The starting design was a nanobody modelled against 50S ribosomal protein L29 from Emdodecavirus. Residues are numbered sequentially along each chain, not by an antibody scheme.

Target sequence: MSDVFAAKQKAIAANYDKSLTLEEKRQAWRNVLMACHTERLEASKLKYGMSYARDVRLGDTEWDAKAQIETITKMIVKQRAAEKAAA

Starting nanobody sequence: QVQLVESGGGLVQAGGSLRLSCAASGRIFSGKDMAWFRQAPGKEREFVAAVSYDGSTNYADSVKGRFTISRDNAKNTVFLQMNSLKPEDTAVYYCAASYGLLYNADDFPAPYWGQGTQVTVSS

Predicted starting complex, target first:
Amino acid sequence: MSDVFAAKQKAIAANYDKSLTLEEKRQAWRNVLMACHTERLEASKLKYGMSYARDVRLGDTEWDAKAQIETITKMIVKQRAAEKAAA
Amino acid sequence: QVQLVESGGGLVQAGGSLRLSCAASGRIFSGKDMAWFRQAPGKEREFVAAVSYDGSTNYADSVKGRFTISRDNAKNTVFLQMNSLKPEDTAVYYCAASYGLLYNADDFPAPYWGQGTQVTVSS
């Protein structure tokens, strides 16, 4: 499996893992973006570059990870506000 | 970027039925939980039903026994069969998608939402 695929599977699993904090879930999705960046850097070293299909899959994965990060960030902001109100 | 698109809303008499559909791109749909929410005028958006990527379902108490959520993975479509409709079911119905995180009814951010379809139940 590619590093991007493995990172995404871990991030999906993290979303369902009740023992993880929202910050840990968000970091798992940030790790997906880091894996995508690494794959793009490695592809830039190849004679023929990255195939169109591979570039599209990376773009879709990046978009999905950014959407997850944005959503979890909103949840973190709400959680912190609720914790302050209760303190 | 491809959207979630709801359809099948309309005007129906109390006691009647409607079937809502939500079409998604494979990218949005694949591996995700799918859900329906609704929002009546002047009220906050509320959870209606969800179907997990593995097919398990969950329903709000107000719709249990009357509504059935289902998914067709080959068509990237989720459905809401609404039976025994009541005037209090009148709302805009929204489709949503996420990897988990859909089941917190009071605070429900999701990364993917549709634009909504109106359901009006007349007495």

The nanobody lay against a largely helical surface, mainly through its third binding loop, CDR3. There, Tyr99 packed on target Ile12, Trp29 and Asp64, hydrogen-bonded to target Lys8 and Asp64, and made a backbone hydrogen bond with target Asn15. Leu101, Pro111 and Tyr112 added packing. In CDR1, Arg27 and Lys32 formed salt bridges with target Asp60 and Asp64, respectively. Target Tyr16 was met by Asp33 of CDR1, Tyr53 of CDR2 and the backbone of Gly100.

Each mutant was compared with its parent, the best design up to that point. All structures and all gains or losses in binding were computed, and none was checked by experiment.

## Mutant 1

Four CDR3 mutations, tyrosine 99 to phenylalanine, leucine 102 to glycine, aspartate 107 to glutamate and alanine 110 to valine, together improved the modelled interface. Phe99 kept the ring packing but lost the hydrogen bonds, while the other three positions had little or no target contact before or after. The nanobody shifted: Tyr53 left target Tyr16, Phe108 packed there, and Pro109 settled on target Asn15 and Ile72. This repositioning may explain the gain, which no single mutation could claim. The mutant became the parent.

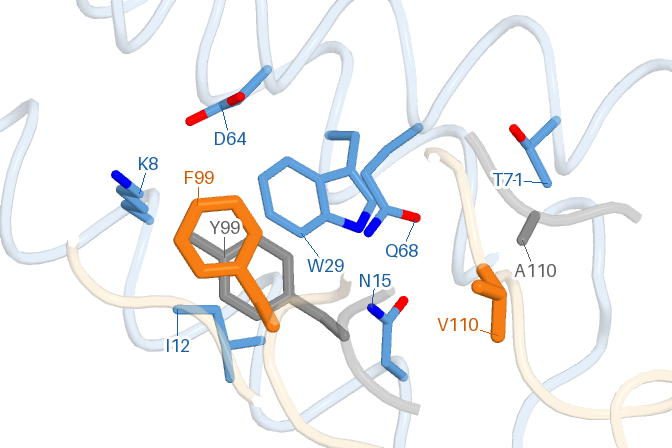
Tyrosine 99 to phenylalanine and alanine 110 to valine near target Ile12, Trp29, Asp64 and Thr71, with old side chains gray, new ones orange and target residues blue. Each close-up shows one of several predicted models, with close polar atoms joined by dashes; the description keeps to bonds found in a majority of the models.

## Mutant 2

With glycine 100 changed to serine in CDR3, the nanobody was predicted to bind more weakly. Glycine had only grazed target Tyr16, whereas serine packed on target Asn15 and Tyr16, and the Phe99 backbone gained a hydrogen bond to the latter. These added contacts did not explain the loss; perhaps the loop needed glycine's conformational freedom. The parent was kept.

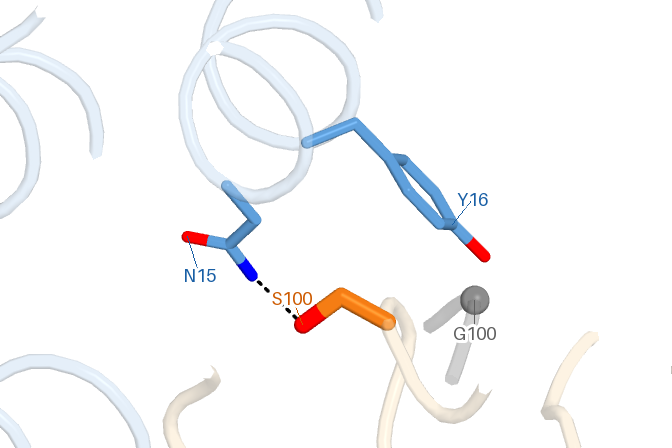
Glycine 100 to serine beside target Asn15 and Tyr16.

## Mutant 3

Changing leucine 101 to isoleucine and proline 111 to phenylalanine, both in CDR3, made the modelled interface deteriorate sharply. Leu101 had only brushed target Tyr16, but Pro111 had rested on target Ala67 and Gln68. No reliable binding arrangement emerged. A bulky ring may have fitted poorly against that helix, though either mutation could have been responsible.

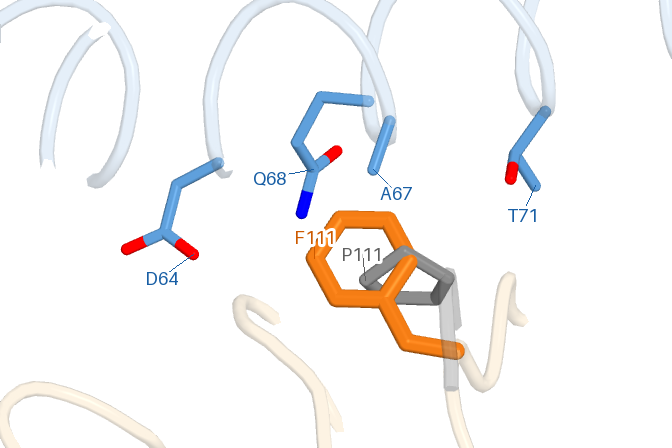
Proline 111 to phenylalanine near target Ala67, Gln68 and Thr71.

## Mutant 4

The CDR3 reversion of phenylalanine 99 to tyrosine was predicted to tighten binding. The ring still packed on target Ile12, Trp29 and Asp64, while hydrogen bonds to target Lys8 and Asp64 returned, along with the backbone bond to target Asn15. Tyrosine's hydroxyl apparently suited a hydrophobic site with charged edges. Mutant 1 had therefore probably gained through its other mutations. This design became the parent.

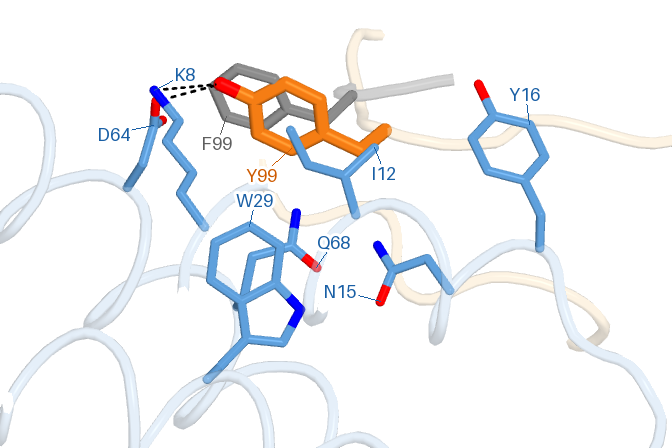
Phenylalanine 99 to tyrosine among target Lys8, Ile12, Trp29 and Asp64.

## Mutant 5

Lysine 32 to arginine in CDR1, combined with tyrosine 99 to leucine, aspartate 106 to methionine and proline 111 to histidine in CDR3, was predicted to bind far more weakly. In the parent, Lys32 had paired with target Asp64 and Asp106 with target Lys78. Arginine preserved its charge, but methionine could not form a salt bridge, and the Tyr99 and Pro111 rings were replaced too. The complex could not be modelled with confidence, leaving the cause unresolved.

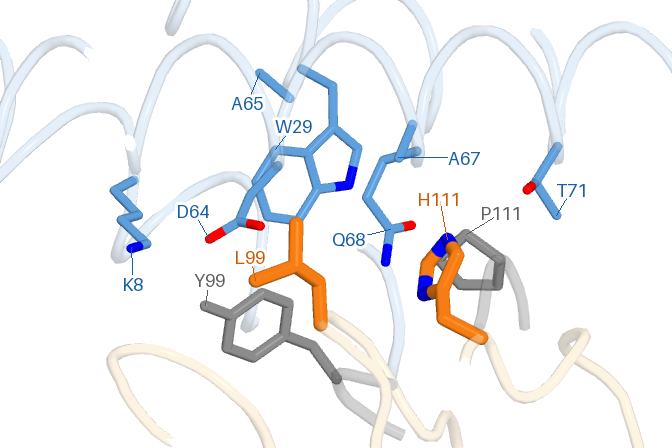
Tyrosine 99 to leucine and proline 111 to histidine near target Trp29, Asp64, Ala67 and Gln68.

## Mutant 6

The modelled interface deteriorated when tyrosine 103 was changed to asparagine in CDR3. Neither side chain touched the target consistently, but nanobody Ser98 lost a hydrogen bond to target Gln68. The effect was probably indirect, through the shape of the loop, and the parent stood.

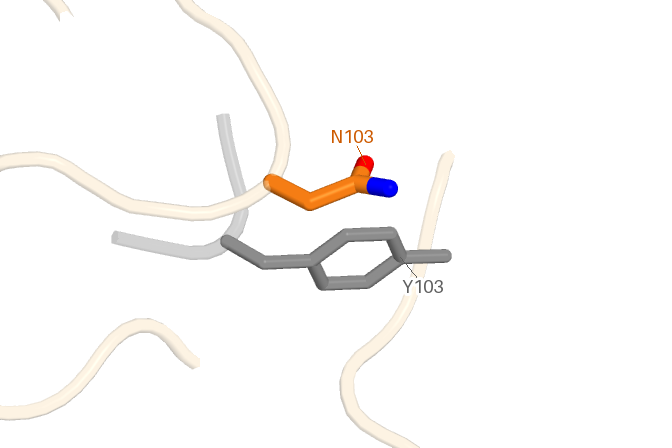
Tyrosine 103 to asparagine, with no target residue near enough to be drawn.

## Mutant 7

Two CDR3 mutations, tyrosine 99 to arginine and phenylalanine 108 to histidine, greatly weakened predicted binding. Phe108 had packed on target Asn15 and Tyr16, but the mutant had no dependable placement. Arginine would bring a positive charge near target Lys8 and Ile12 in place of an aromatic ring, a plausible penalty that was not tested alone.

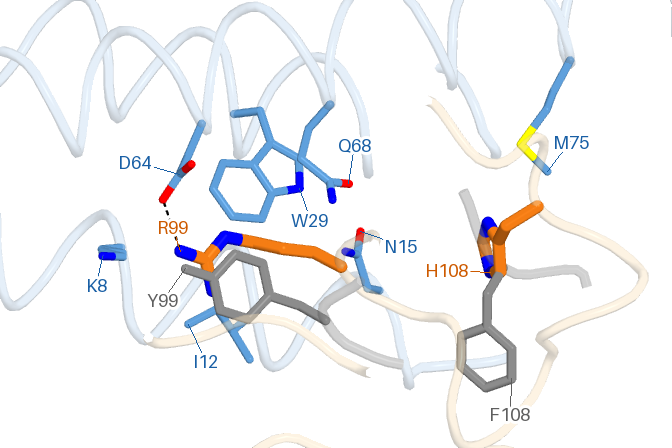
Tyrosine 99 to arginine and phenylalanine 108 to histidine near target Lys8, Ile12, Asn15 and Trp29.

## Mutant 8

Glycine 100 to tryptophan with phenylalanine 108 to methionine, again in CDR3, gave a much poorer modelled interface. Both original residues had met target Tyr16, Gly100 through a backbone hydrogen bond. The mutant found no convincing position on the target, possibly because tryptophan was too large for a spot where the backbone approached so closely.

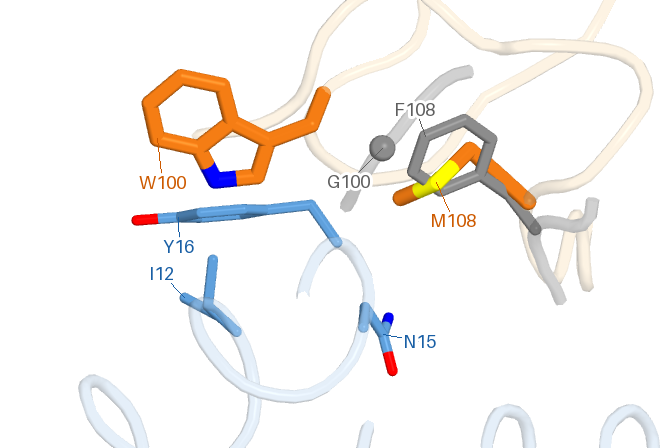
Glycine 100 to tryptophan and phenylalanine 108 to methionine near target Ile12, Asn15 and Tyr16.

## Mutant 9

When tyrosine 103 to asparagine was paired with phenylalanine 108 to threonine in CDR3, the modelled interface improved. Thr108 gave up the packing on target Asn15 and Tyr16 and merely grazed target Met75. Asn103 now packed on target Tyr16 and hydrogen-bonded to its backbone, while Gly100 lost its bond to that residue. Asn104 reached target Lys18, and Tyr99 added packing on target Asn15.

Asn103 alone had been unfavorable, so removing the Phe108 ring probably made room for its amide. Thr108 was never tested alone. Both mutations passed into the new parent.

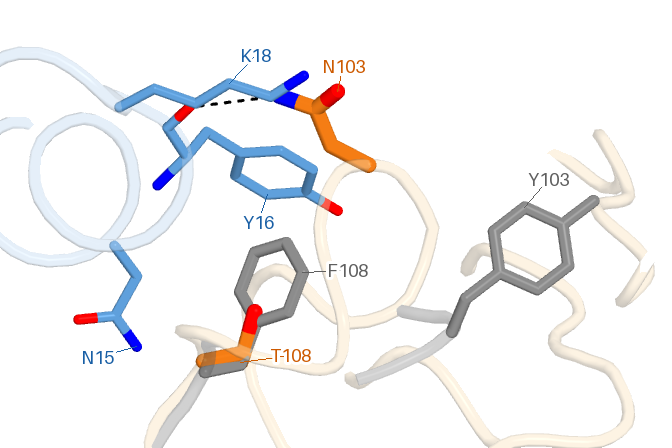
Tyrosine 103 to asparagine and phenylalanine 108 to threonine near target Asn15, Tyr16 and Lys18.

## Mutant 10

Weaker binding was predicted for asparagine 104 to aspartate with threonine 108 to asparagine, both in CDR3. Asp104 lost the contact with target Lys18 despite their opposite charges, and Asn108, like threonine, touched the target only lightly. Asn103 also let go of target Tyr16, suggesting that its placement depended on its neighbors. Neither mutation was retained.

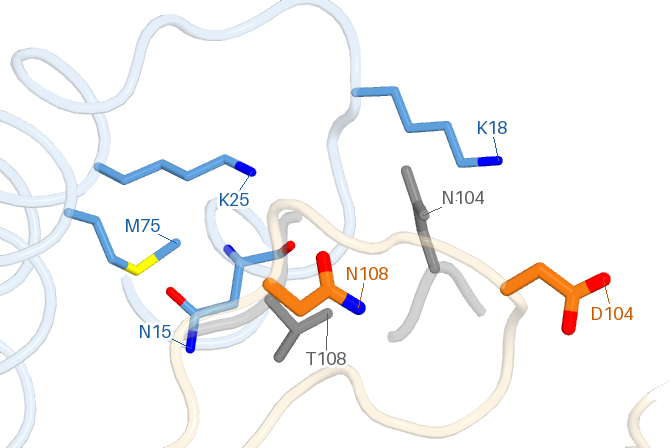
Asparagine 104 to aspartate and threonine 108 to asparagine near target Asn15, Lys18, Lys25 and Met75.

## Mutant 11

Isoleucine 28 to threonine in CDR1 accompanied tyrosine 99 to phenylalanine, glycine 100 to phenylalanine and asparagine 103 to glutamate in CDR3, and the modelled interface deteriorated severely. Ile28 had packed on target Trp63, and Asn103 had bonded to the backbone of target Tyr16. No trustworthy complex emerged. Crowding at position 100 may have contributed, as may glutamate's inability to donate a side-chain hydrogen bond.

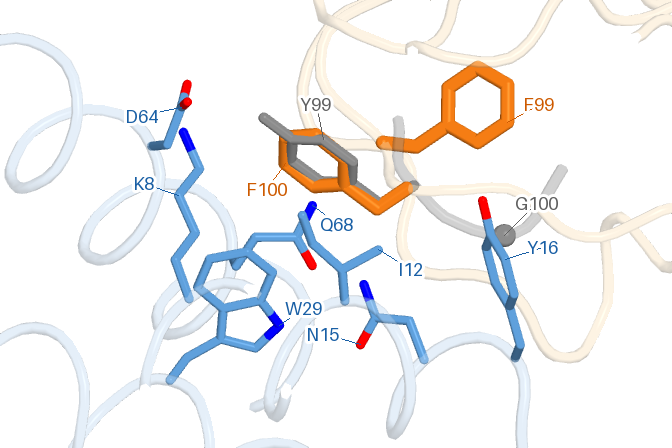
Tyrosine 99 and glycine 100, each changed to phenylalanine, near target Ile12, Asn15, Tyr16 and Trp29.

## Mutant 12

Predicted binding fell steeply with isoleucine 28 to threonine in CDR1 plus asparagine 103 to arginine, proline 109 to arginine and proline 111 to alanine in CDR3. Thr28 left target Trp63, and Arg103 left target Tyr16. Arg109 packed on target Met75 instead of Asn15, Thr71 and Ile72, while Ala111 only skimmed the helix that proline had rested on. New packing by Arg27, Tyr53 and Tyr99 apparently could not offset these losses.

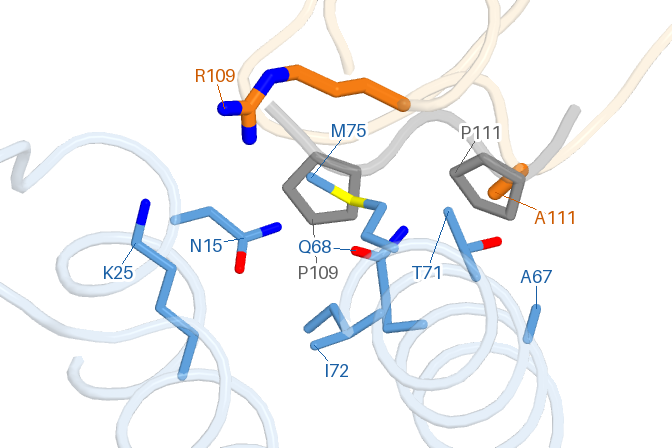
Proline 109 to arginine and proline 111 to alanine near target Ala67, Thr71, Ile72 and Met75.

## Mutant 13

A design carrying serine 52 to leucine in CDR2, with tyrosine 99 to isoleucine, glutamate 107 to serine and proline 109 to serine in CDR3, was predicted to bind much more weakly. It could not be placed reliably. Ser52 and Glu107 had been marginal contacts, so the likelier causes were the loss of Tyr99 from target Ile12 and Trp29 and of Pro109 from target Thr71 and Ile72.

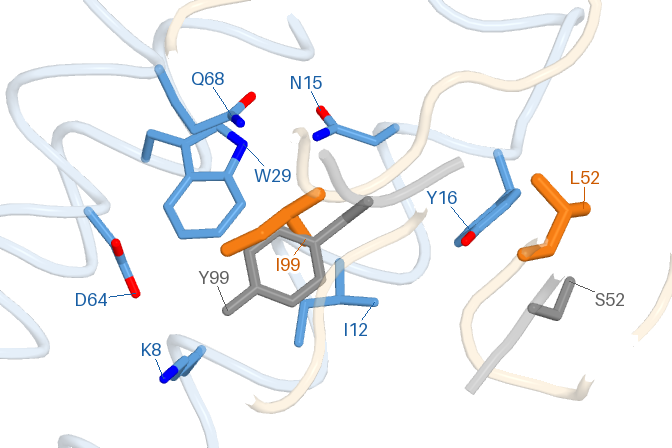
Tyrosine 99 to isoleucine and serine 52 to leucine near target Ile12, Tyr16 and Trp29.

## Mutant 14

Tyrosine 99 to phenylalanine, now alone in CDR3, left predicted binding essentially unchanged. The hydrogen bond to target Asp64 disappeared, as did Ile28's packing on target Trp63, but the ring stayed seated and the backbone bond to target Asn15 survived. Unlike the tyrosine of mutant 4, this parent's Tyr99 had no hydrogen bond to target Lys8, which may explain why the hydroxyl mattered less. Tyrosine was kept.

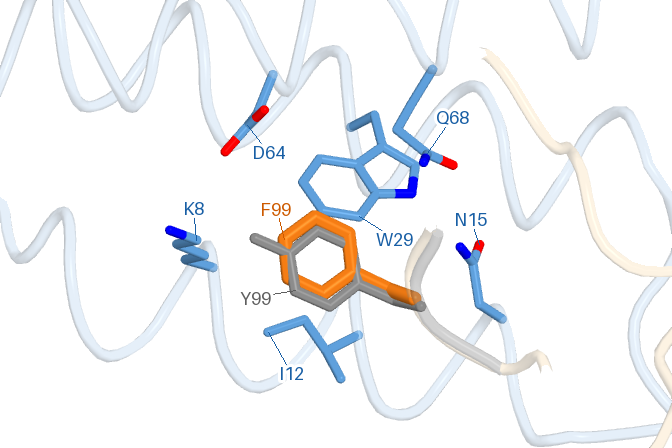
Tyrosine 99 to phenylalanine among target Lys8, Ile12, Asn15, Trp29 and Asp64.

## Mutant 15

The CDR3 mutations asparagine 104 to tyrosine, proline 109 to leucine, valine 110 to tyrosine and proline 111 to tyrosine caused a large deterioration of the modelled interface. Tyr111 kept proline's packing and added a hydrogen bond to target Gln68, but Tyr104 and Tyr110 made no lasting contact, and Leu109 traded proline's site for target Met75. The nanobody moved, gaining bonds to target Lys8 and Asn15 while Arg27 and Ile28 left target Trp63. Larger side chains and the loss of both prolines probably reshaped the loop.

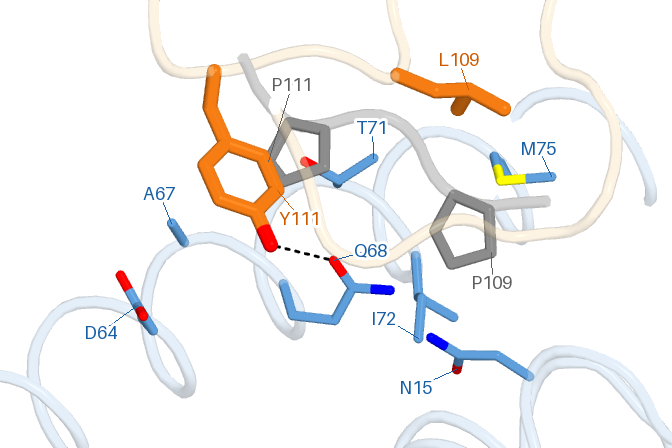
Proline 109 to leucine and proline 111 to tyrosine near target Ala67, Gln68, Ile72 and Met75.

## Mutant 16

Glycine 100 to serine, repeated in the current CDR3, was predicted to weaken binding greatly. Serine again packed on target Asn15 and Tyr16, and its backbone bonded to the latter. However, Tyr99 lost its hold on target Asn15, and Asn103 lost its hydrogen bond to target Tyr16. Even a small side chain here seemed to displace more useful contacts.

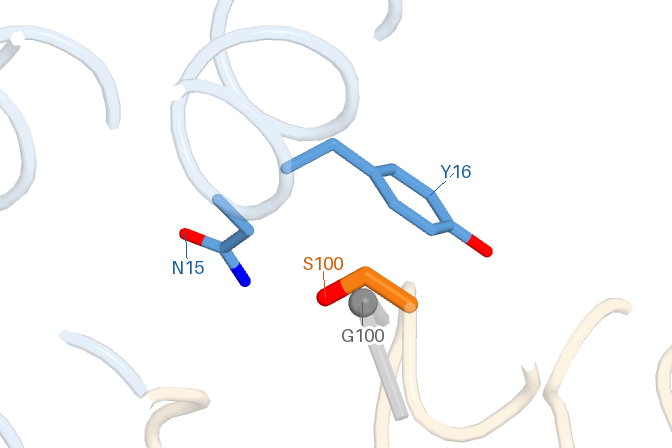
Glycine 100 to serine against target Asn15 and Tyr16.

## Mutant 17

The modelled interface deteriorated markedly with aspartate 33 to asparagine in CDR1 and tyrosine 99 to methionine, glycine 102 to glutamine and asparagine 104 to valine in CDR3. Asn33 lost the hydrogen bond to target Tyr16, which Gln102 only brushed, and Val104 left target Lys18. Met99 occupied the ring's site without bonding to target Asp64. The nanobody shifted and shed contacts with target Trp63, Gln68 and Thr71, so filling that site was apparently not enough.

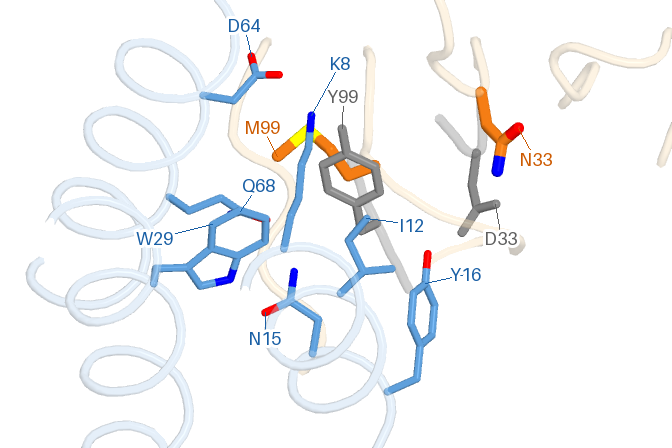
Tyrosine 99 to methionine and aspartate 33 to asparagine near target Ile12, Tyr16, Trp29 and Asp64.

## Mutant 18

Far weaker binding was predicted when arginine 27 to methionine in CDR1 joined tyrosine 99 to tryptophan, glycine 100 to phenylalanine and asparagine 103 to leucine in CDR3. No credible arrangement was found. Methionine could not reproduce the salt bridge to target Asp60, nor leucine the side-chain hydrogen bond to target Tyr16, and the adjacent large rings may have crowded the loop.

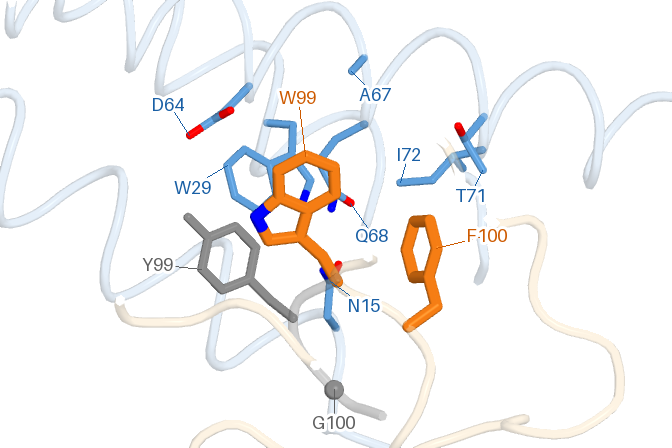
Tyrosine 99 to tryptophan and glycine 100 to phenylalanine near target Asn15, Trp29, Asp64 and Gln68.

## Mutant 19

Tyrosine 99 to phenylalanine with tyrosine 112 to glutamine, both in CDR3, was predicted to bind far more weakly. Tyr112 had packed on target Trp63 and Ala67 and hydrogen-bonded to target Asp64; the mutant could not be positioned with any assurance. Because Phe99 alone had been neutral in this parent, the result pointed to Tyr112, although losing both hydroxyls near target Asp64 may have compounded the effect.

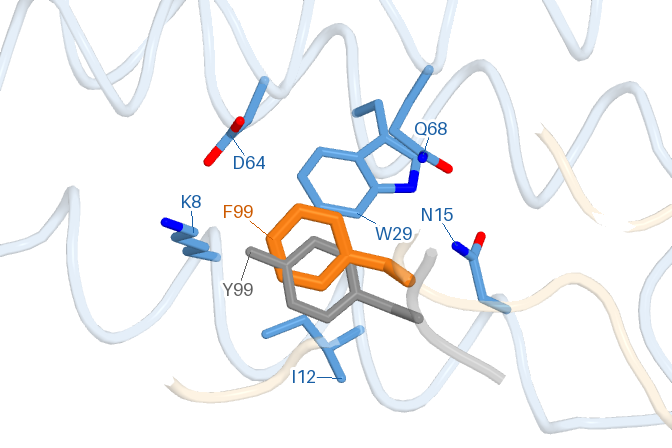
Tyrosine 99 to phenylalanine near target Ile12, Trp29 and Asp64.

## What the predictions favor

The best design was mutant 9, which differed from the start by Gly102, Asn103, Glu107, Thr108 and Val110. It was predicted to bind much more tightly than the starting nanobody, and its interface was modelled with moderate confidence.

Final nanobody sequence: QVQLVESGGGLVQAGGSLRLSCAASGRIFSGKDMAWFRQAPGKEREFVAAVSYDGSTNYADSVKGRFTISRDNAKNTVFLQMNSLKPEDTAVYYCAASYGLGNNADETPVPYWGQGTQVTVSS

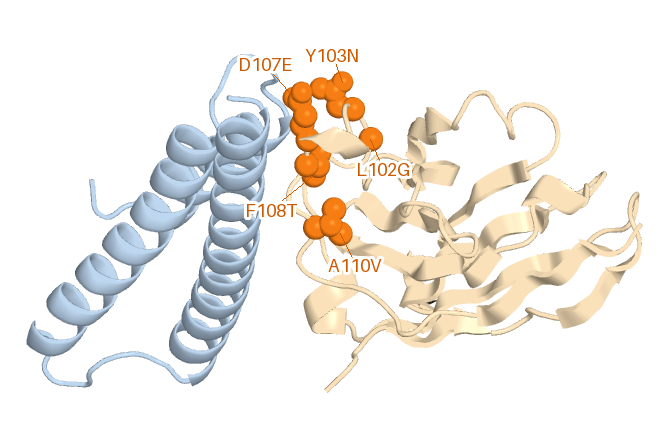
The final complex, with the target pale blue, the nanobody pale orange and side chains that differ from the start shown as orange spheres.

The predictions favored an aromatic ring at nanobody position 99 against target Ile12, Trp29 and Asp64, with tyrosine matching or surpassing phenylalanine. They also favored Tyr112 beside target Trp63 and Asp64. Around target Tyr16, the preferred arrangement was glycine at 100 and a small amide at 103, paired with threonine at 108.

Other contacts were changed only in combination, so their individual worth was less certain. These included the compact prolines at 109 and 111 against the target helix running from Ala67 to Ile72, positive charges at 27 and 32 opposite target Asp60 and Asp64, hydrophobic Ile28 on target Trp63, Asp33 at target Tyr16 and Asn104 at target Lys18.

The models argued against adding a side chain at 100, replacing the prolines or removing the rings at 99 and 112. They also counselled against adding a contact at the expense of the neighboring ones that held CDR3 in place.